# Side-chain replacements in a nanobody designed against Immunity protein 26

Target, Immunity protein 26: MHTTNYYNTFIEVSEDCPVFESEIPQQKGDNKSVALLQFEMISHNPYKYTSDEVLFNIYVLRNNLSPNQKEKEKFFSKGQACLRASPLGKRYGWGIHFDENGRMALYNLDSPEYQKLKGDISLTHLKAMRNKRR

Starting nanobody (the binder), with both chains numbered sequentially: QVQLQESGGGLVQAGGSLRLSCAASGSTFSNSFAGWYRQAPGKQREFVAISYRGSTGYAGSVKGRFTISRDNAKNTVYLQMNSLEPEDTAVYYCNVLKGLNAYWGQGTQVTVSA

The predicted pose of the binder on its target:
């Protein structure tokens, strides 16, 4: 069984993040993007859910599934893209902090709280994936 | 503990309407994924509708006829069912998804007569 969880970790924005302050992902068309759903679930539920929980809930919604044990096993039977790959950190300027239980919250790139977390040497530090190679 | 109670089921003639309600206790529907599912005799439980913060999804067989909604002040999720057909006859269950855990009500019977 695979997991997407991080623990005691701060995912900083990507090296080539194009913004200097965070932006809320915009909806184009009739359906919310995965990035917007991630933003809404995490930002309205700080330190309530792990990455596995957020990604499974979005999978259920977007695929109109019954959230039963078989669907959980199916979803976690393969590697899923982790939140380092999310546009939240890649393009929209959101840092993601995971506590010791893997529960997460978002932090605006230009906030004092972001800088406190970035300087916290007790955390594992990663960057969101680059938008451009190299 | 999350507990869900469905209501509003009953017997209705084809072409009629019903509104199902699902009240929660021990938790709130706000900021949670909530849905409706149904099970006809001898069949597997099937998806009807799901809702999260204004996003909705519907099974193809009910799209345009059924509407999921919620009232966070009453901690209640609704299913408005219009243009009912005999094929809609089933026990209807509401569901809330909290993290990886799904919580289900006991169900309410909907019977649509020709």
């Amino acid at each position: 069984m695979h997991t997407t969880n991080y623990y005691n970790t701060f995912i900083e924005v990507s090296e080539d993040c194009p913004v200097f302050e965070s932006e809320i992902p915009q909806q184009k068309g009739d359906n919310k993007s995965v990035a917007l759903l991630q933003f809404e679930m995490i930002s309205h539920n700080p330190y309530k859910y792990t990455s596995d929980e957020v990604l499974f809930n979005i999978y259920v919604l977007r695929n109109n599934l019954s959230p039963n044990q078989k669907e959980k096993e199916k979803f976690f039977s393969k590697g899923q893209a982790c939140l380092r790959a999310s546009p939240l950190g890649k393009r929209y300027g959101w840092g993601i902090h995971f506590d010791e239980n893997g529960r997460m919250a978002l932090y605006n790139l230009d906030s004092p709280e972001y800088q406190k977390l970035k300087g916290d040497i007790s955390l594992t530090h990663l960057k969101a994936m680059r938008n451009k190679r190299r | 503990q999350v507990q869900l109670q469905e209501s509003g089921g009953g017997l209705v003639q084809a072409g009629g309407s019903l509104r199902l309600s699902c009240a929660a206790s021990g938790s709130t529907f706000s900021n949670s994924f909530a849905g409706w599912y149904r099970q006809a005799p001898g069949k597997q439980r099937e998806f009807v509708a799901i809702s999260y913060r204004g996003s909705t999804g519907y099974a193809g067989s009910v799209k345009g006829r059924f509407t999921i909604s919620r009232d966070n002040a009453k901690n209640t999720v609704y299913l408005q069912m219009n243009s009912l057909e005999p094929e809609d006859t089933a026990v209807y269950y509401c569901n809330v998804l909290k993290g990886l855990n799904a919580y289900w009500g006991q169900g309410t019977q909907v019977t649509v007569s020709a």

All structures and changes in binding were computed, and none was measured.

## Position 97 and the edges of the interface

Replacing L with V at position 97 greatly weakened predicted binding. In the parent sequence, this CDR3 leucine lay against target F56, N57, V60 and P67, whereas the mutant could not be placed reliably on the target. Valine is shorter and branches nearer the backbone, so it probably could not fill this largely nonpolar patch.

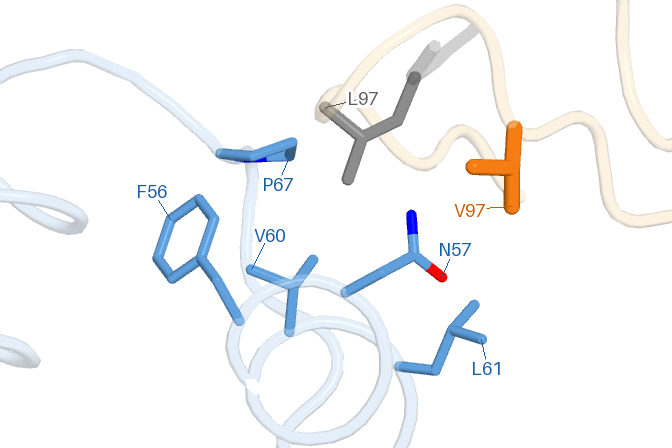
L to V at binder position 97, with the old side chain in gray, the new one in orange, and target F56, N57, V60, L61 and P67 in blue. Dashes in these pictures mark polar contacts in a single prediction; the text goes by what most predictions agree on, which may be fewer bonds.

Modelling Y to R at position 58 together with L to I at position 100 suggested far poorer binding. Binder Y58 had only grazed target N64, but L100 had contacted target E53, F56, K72 and F76, with a backbone hydrogen bond to K72. No dependable complex emerged. Altered branching at the better-connected position was a plausible cause, although the replacements were not separated.

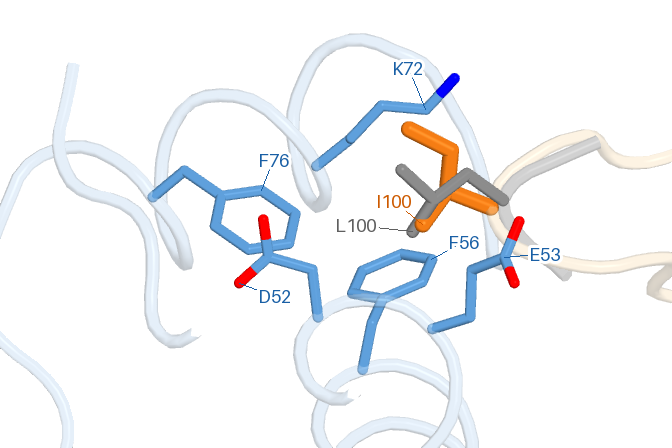
L to I at binder position 100, beside target D52, E53, F56, K72 and F76.

With Y to I at position 58, the predicted association seemed to hold. Isoleucine, like tyrosine, merely brushed target N64, suggesting that the aromatic ring contributed little here. The parent sequence was retained.

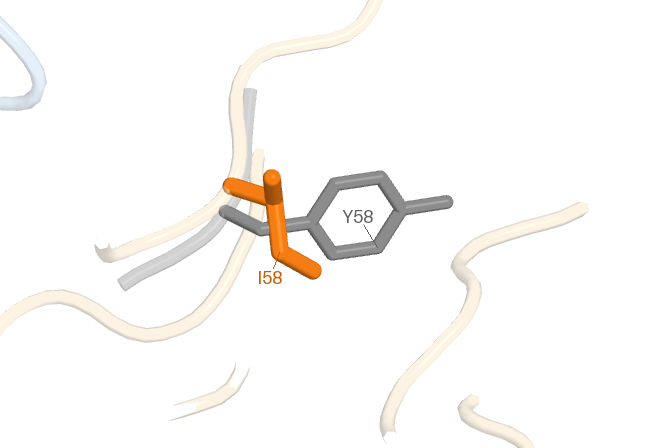
Y to I at binder position 58, with no target residue near enough to be drawn.

The mutant with N to L at position 31 and G to L at position 57 was a much weaker predicted binder than the parent sequence. Binder N31 had lightly touched target H44 and N45, and binder G57 had just reached target N64. The mutant's placement was uncertain. Leucine may have suited these polar surroundings poorly, but neither replacement could be singled out.

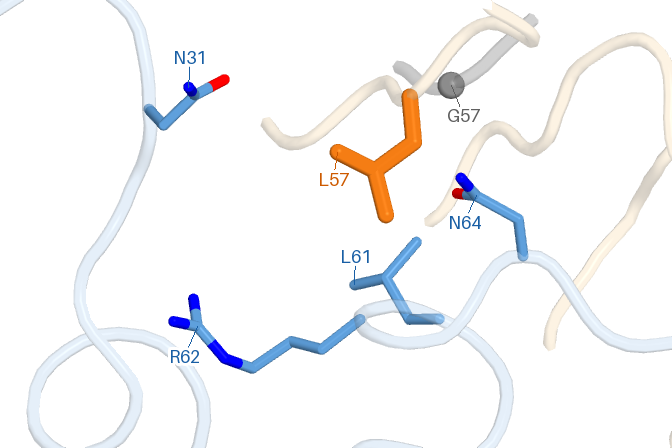
G to L at binder position 57, near target N31, L61, R62 and N64.

## Contacts with the target helices

The predicted effect of F to D at position 33 was strongly negative. The CDR1 phenylalanine had rested against target M41, N57 and L61, and no reliable binding mode was found with aspartate. A short, charged side chain probably gave up hydrophobic contact while being costly to bury beside methionine and leucine.

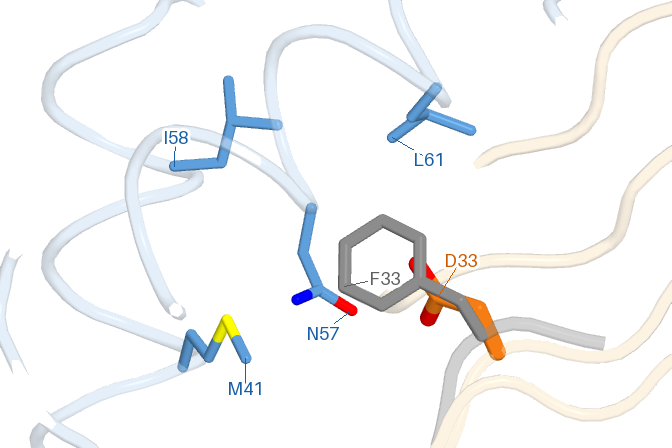
F to D at binder position 33, overlaid on the earlier design's pose, with target M41, N57, I58 and L61.

Benchmarked against the parent sequence, the mutant with Y to I at position 52 ranked far lower for predicted binding. Binder Y52 had lain against target M41 and hydrogen-bonded to its backbone. The mutant lacked a well-defined position on the target, perhaps because a branched aliphatic group could not substitute for a flat, polar ring.

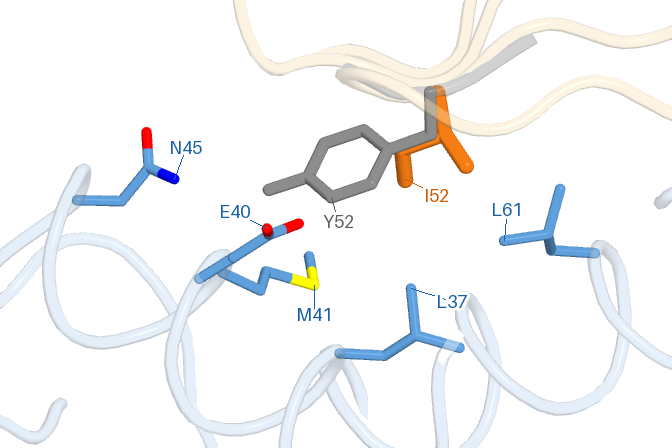
Y to I at binder position 52, overlaid on the earlier design's pose, with target L37, E40, M41, N45 and L61.

Replacing L with E at position 97 sharply weakened predicted binding and left no trustworthy model of the complex. Leucine's partners, target F56, N57, V60 and P67, offered no positive charge to compensate a carboxylate. Together with the valine result, this implied a need for both nonpolar character and sufficient reach.

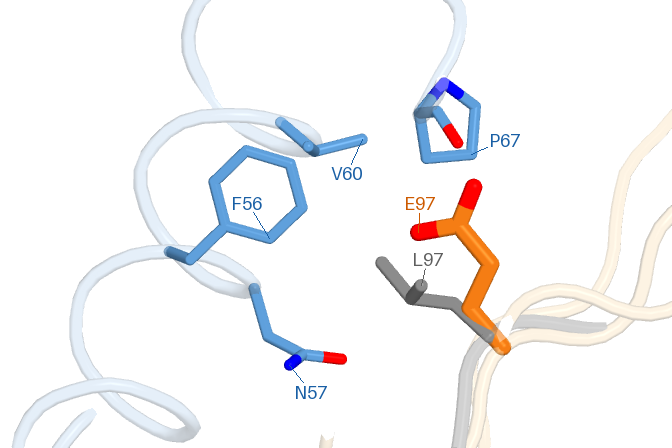
L to E at binder position 97, overlaid on the earlier design's pose, with target F56, N57, V60 and P67.

## The CDR2 and CDR3 loops

Modelling R to E at position 53 together with G to N at position 57 suggested better binding. Binder E53 lost arginine's salt bridge to target E40 but kept the backbone hydrogen bond to target K32, along with packing and hydrogen bonding to H44. Binder N57 hydrogen-bonded to target N64 and the L61 backbone, where glycine had made almost no contact. Binder N31 also gained bonds to target N45 and Y49. The new polar contacts may have outweighed the lost salt bridge, though this mutant alone could not apportion the credit. It became the parent sequence.

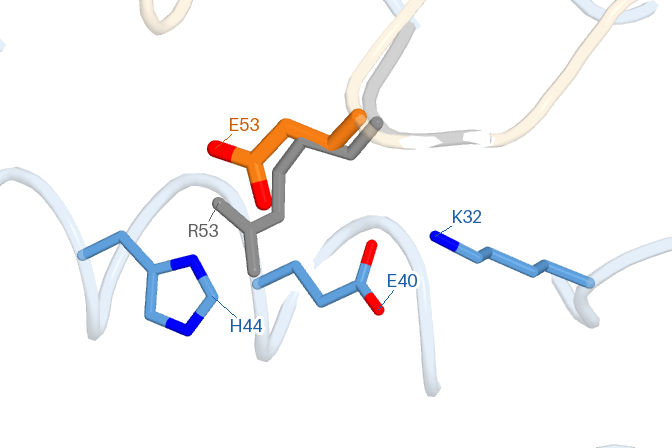
R to E at binder position 53, beside target K32, E40 and H44.

With I to R at position 50 and G to N at position 99, the predicted association seemed to deteriorate severely. Binder I50 had contacted target L61, and the G99 backbone had hydrogen-bonded to target N57. The mutant's binding mode was unresolved. Either a charge beside L61 or a side chain added to the CDR3 glycine could have been responsible.

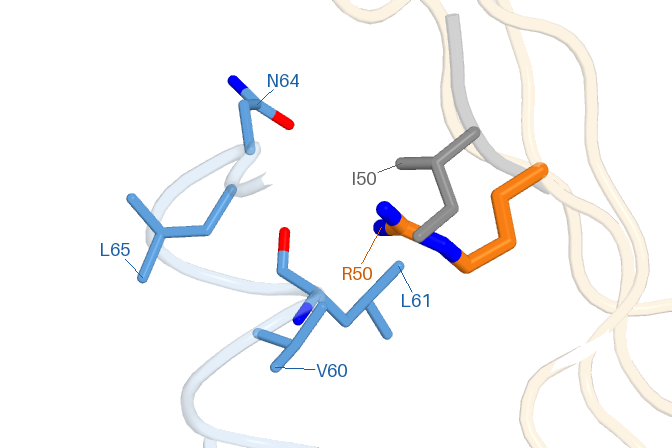
I to R at binder position 50, near target V60, L61, N64 and L65.

The mutant with L to F at position 100 was a much stronger predicted binder than the parent sequence. Phenylalanine kept leucine's contacts with target E53, F56, K72 and F76 and also reached D52, while the backbone hydrogen bond moved from target K72 to target E53. The ring probably filled this aromatic-lined site more completely. Elsewhere, binder Y52 regained its bond to the target M41 backbone and K98 met target Y49, while N31 lost its recently acquired contacts. The replacement was carried forward.

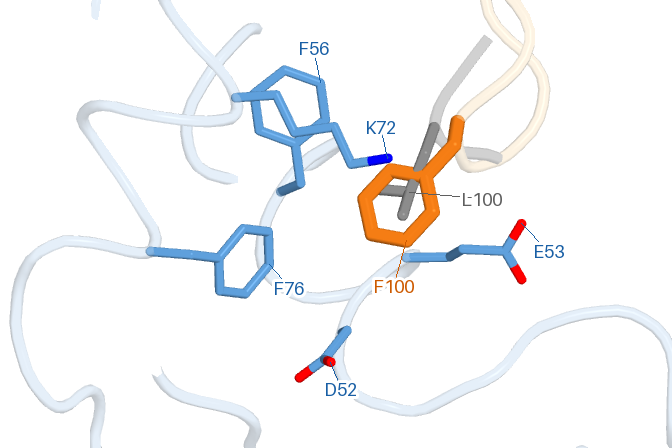
L to F at binder position 100, among target D52, E53, F56, K72 and F76.

The predicted effect of E to L at position 53 combined with F to E at position 100 was strongly negative, and no credible complex was obtained. Binder E53 had contacted target K32, E40 and H44, and leucine could not reproduce a side-chain hydrogen bond to H44. Glutamate at position 100 removed the ring and would have brought negative charge near target D52 and E53. The latter seemed the likelier cause, although it was not tested alone.

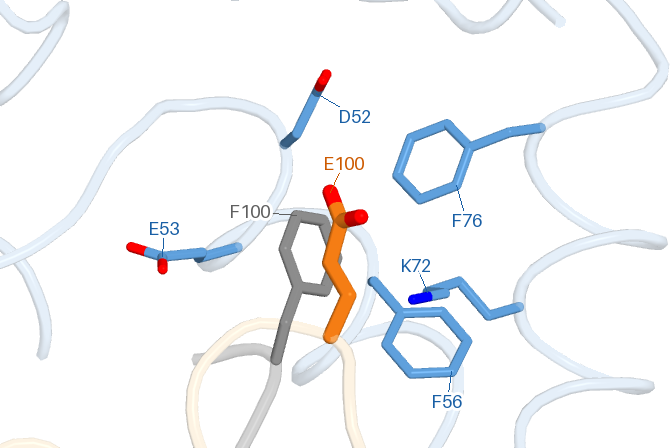
F to E at binder position 100, with target D52, E53, F56, K72 and F76.

## Positions facing target residues 37 to 61

Benchmarked against the parent sequence, the mutant with F to L at position 33 ranked higher for predicted binding. Leucine kept contact with target N57 and L61 and exchanged M41 for V60. Unlike aspartate, it preserved a nonpolar surface, and it may have fitted the helix more closely than the ring did. Binder N31 gained a backbone hydrogen bond to target N45 and binder N95 reached target P67, while binder E53 lost its bond to target H44. This mutant became the parent sequence.

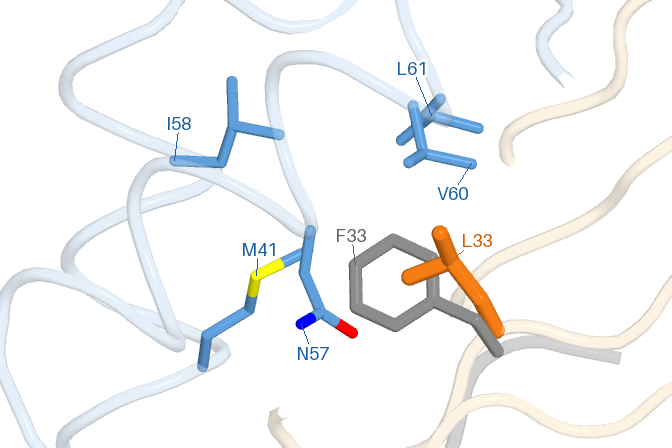
F to L at binder position 33, beside target M41, N57, I58, V60 and L61.

Replacing G with P at position 99 greatly weakened predicted binding. Proline kept the backbone hydrogen bond to target N57 and added contact with target Y49 and E53. However, binder N31 lost its contact with target H44 and its bond to N45, and binder Y37 no longer packed against target P67. The rigid ring may have constrained CDR3 and shifted the binder, although the contacts did not fully explain so large a decline.

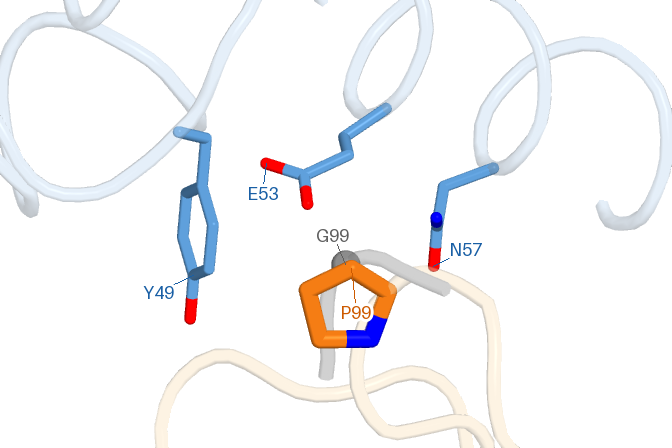
G to P at binder position 99, near target Y49, E53 and N57.

Modelling Y to H at position 52 suggested essentially unchanged binding. Histidine still lay against target M41 and L61 but lost tyrosine's contact with L37 and its hydrogen bond to the M41 backbone. Binder E53 regained its bond to target H44 while approaching the similarly charged E40. Given the isoleucine result, a flat ring appeared to matter more than tyrosine's hydrogen bond. Y52 was kept.

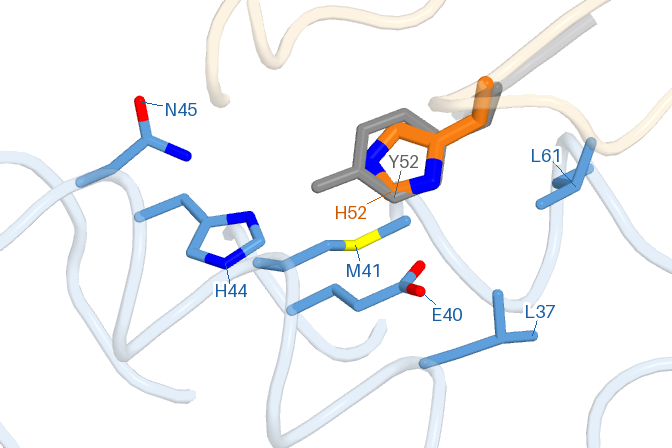
Y to H at binder position 52, with target L37, E40, M41, H44, N45 and L61.

With E to R at position 53, a reversion, the predicted association seemed to hold. Arginine kept the backbone hydrogen bond to target K32, added packing against E40 and H44, and hydrogen-bonded to H44, without net benefit. Tolerance of either charge suggested that the earlier paired gain came mainly from binder N57, although the background had since changed. The parent sequence kept E53.

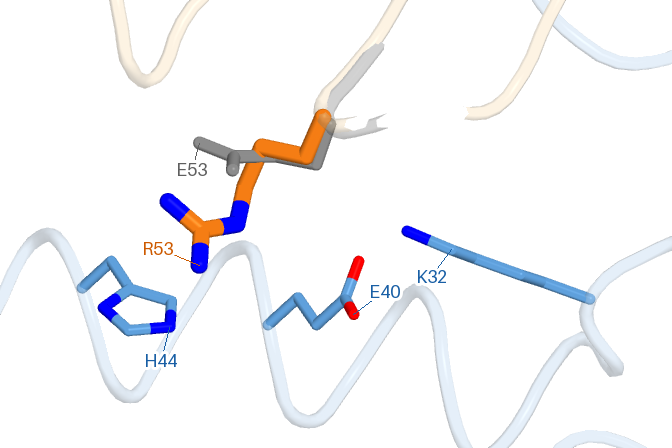
E to R at binder position 53, beside target K32, E40 and H44.

## The CDR3 tip and its surroundings

The mutant with F to W at position 100 was a weaker predicted binder than the parent sequence. Tryptophan touched the same target residues and added a backbone hydrogen bond to K72. However, the bonds from binder N31 to target N45 and from binder Y52 to target M41 disappeared. The larger ring may have displaced the binder enough to loosen these distant contacts.

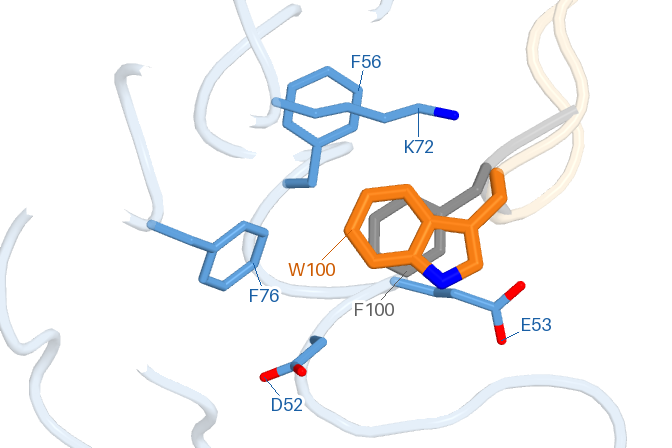
F to W at binder position 100, among target D52, E53, F56, K72 and F76.

The predicted effect of K to L at position 98 was neutral. Leucine removed a positive charge near target K48 but only skimmed target Y49. Binder Y37 lost its packing against target P67, and binder E53 bonded to target H44 while nearing E40. Any relief of repulsion was apparently small or offset, and K98 was retained.

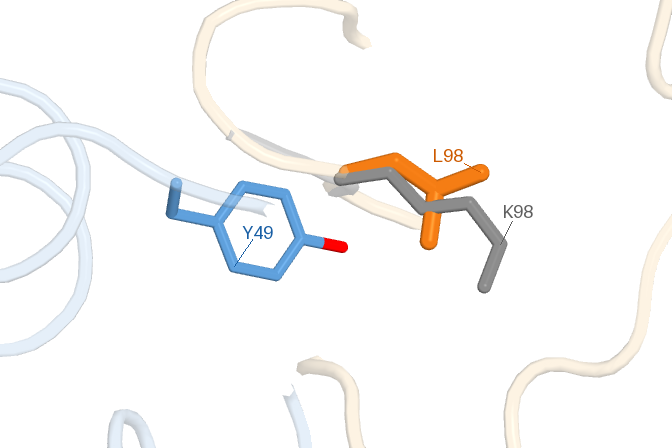
K to L at binder position 98, near target Y49.

Benchmarked against the parent sequence, the mutant with N to G at position 31 and F to L at position 100 ranked lower for predicted binding. Glycine gave up contacts with target H44 and N45 for a backbone hydrogen bond to Y49. Leucine lost target D52, and its backbone bond returned to K72. Binder Y52 also lost its bond to target M41 and its contact with L61. The decline agreed with the earlier preference for F100, but a contribution from G31 could not be excluded.

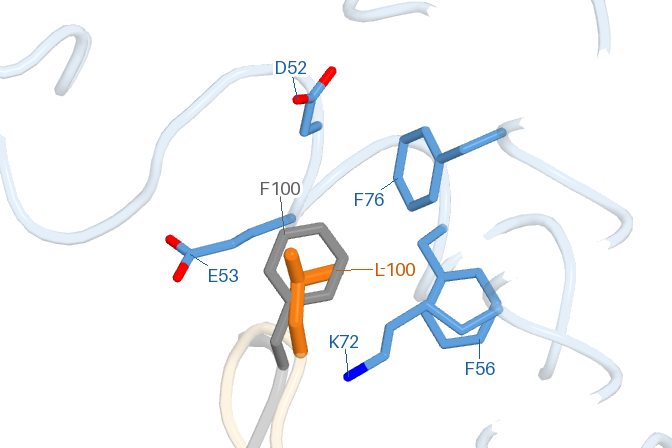
F to L at binder position 100, with target D52, E53, F56, K72 and F76.

## The resulting interface

The best design carried F to L at position 33, R to E at position 53, G to N at position 57 and L to F at position 100. Its predicted binding was far better than that of the starting nanobody, and its interface was modelled with confidence.

Final sequence: QVQLQESGGGLVQAGGSLRLSCAASGSTFSNSLAGWYRQAPGKQREFVAISYEGSTNYAGSVKGRFTISRDNAKNTVYLQMNSLEPEDTAVYYCNVLKGFNAYWGQGTQVTVSA

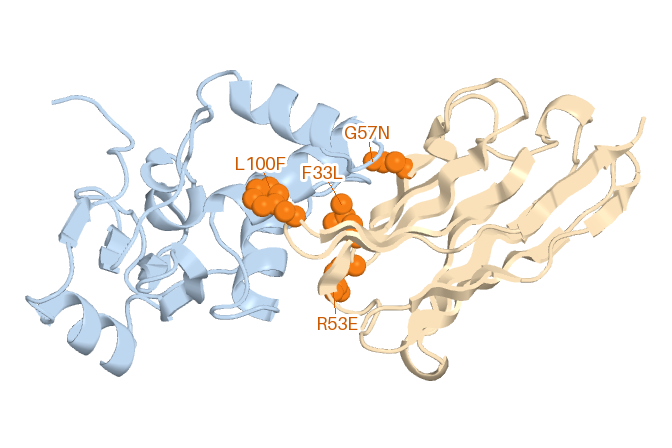
The final complex, with the target in pale blue, the binder in pale orange and the side chains that differ from the start as orange spheres.

The predictions favored well-fitted hydrophobic side chains along the target helix bearing F56, N57, V60 and L61: leucine at binder positions 33 and 97, and phenylalanine at position 100, which also reached target F76. They favored a ring, tyrosine or histidine, at position 52 against target M41, glycine at position 99, and probably asparagine at position 57 to bond with target L61 and N64. Binder Y37, F47, A102 and W104 covered the target loop from N64 to P67 but were never varied, and I50 was not varied alone. Positions 53, 58 and 98 tolerated the single replacements tried.

The predictions disfavored acidic residues at positions 33 and 97, and probably 100, as well as valine at 97, isoleucine at 52, proline at 99 and the extra bulk of tryptophan at 100. Added local contacts did not by themselves improve predicted binding, particularly when contacts elsewhere were lost.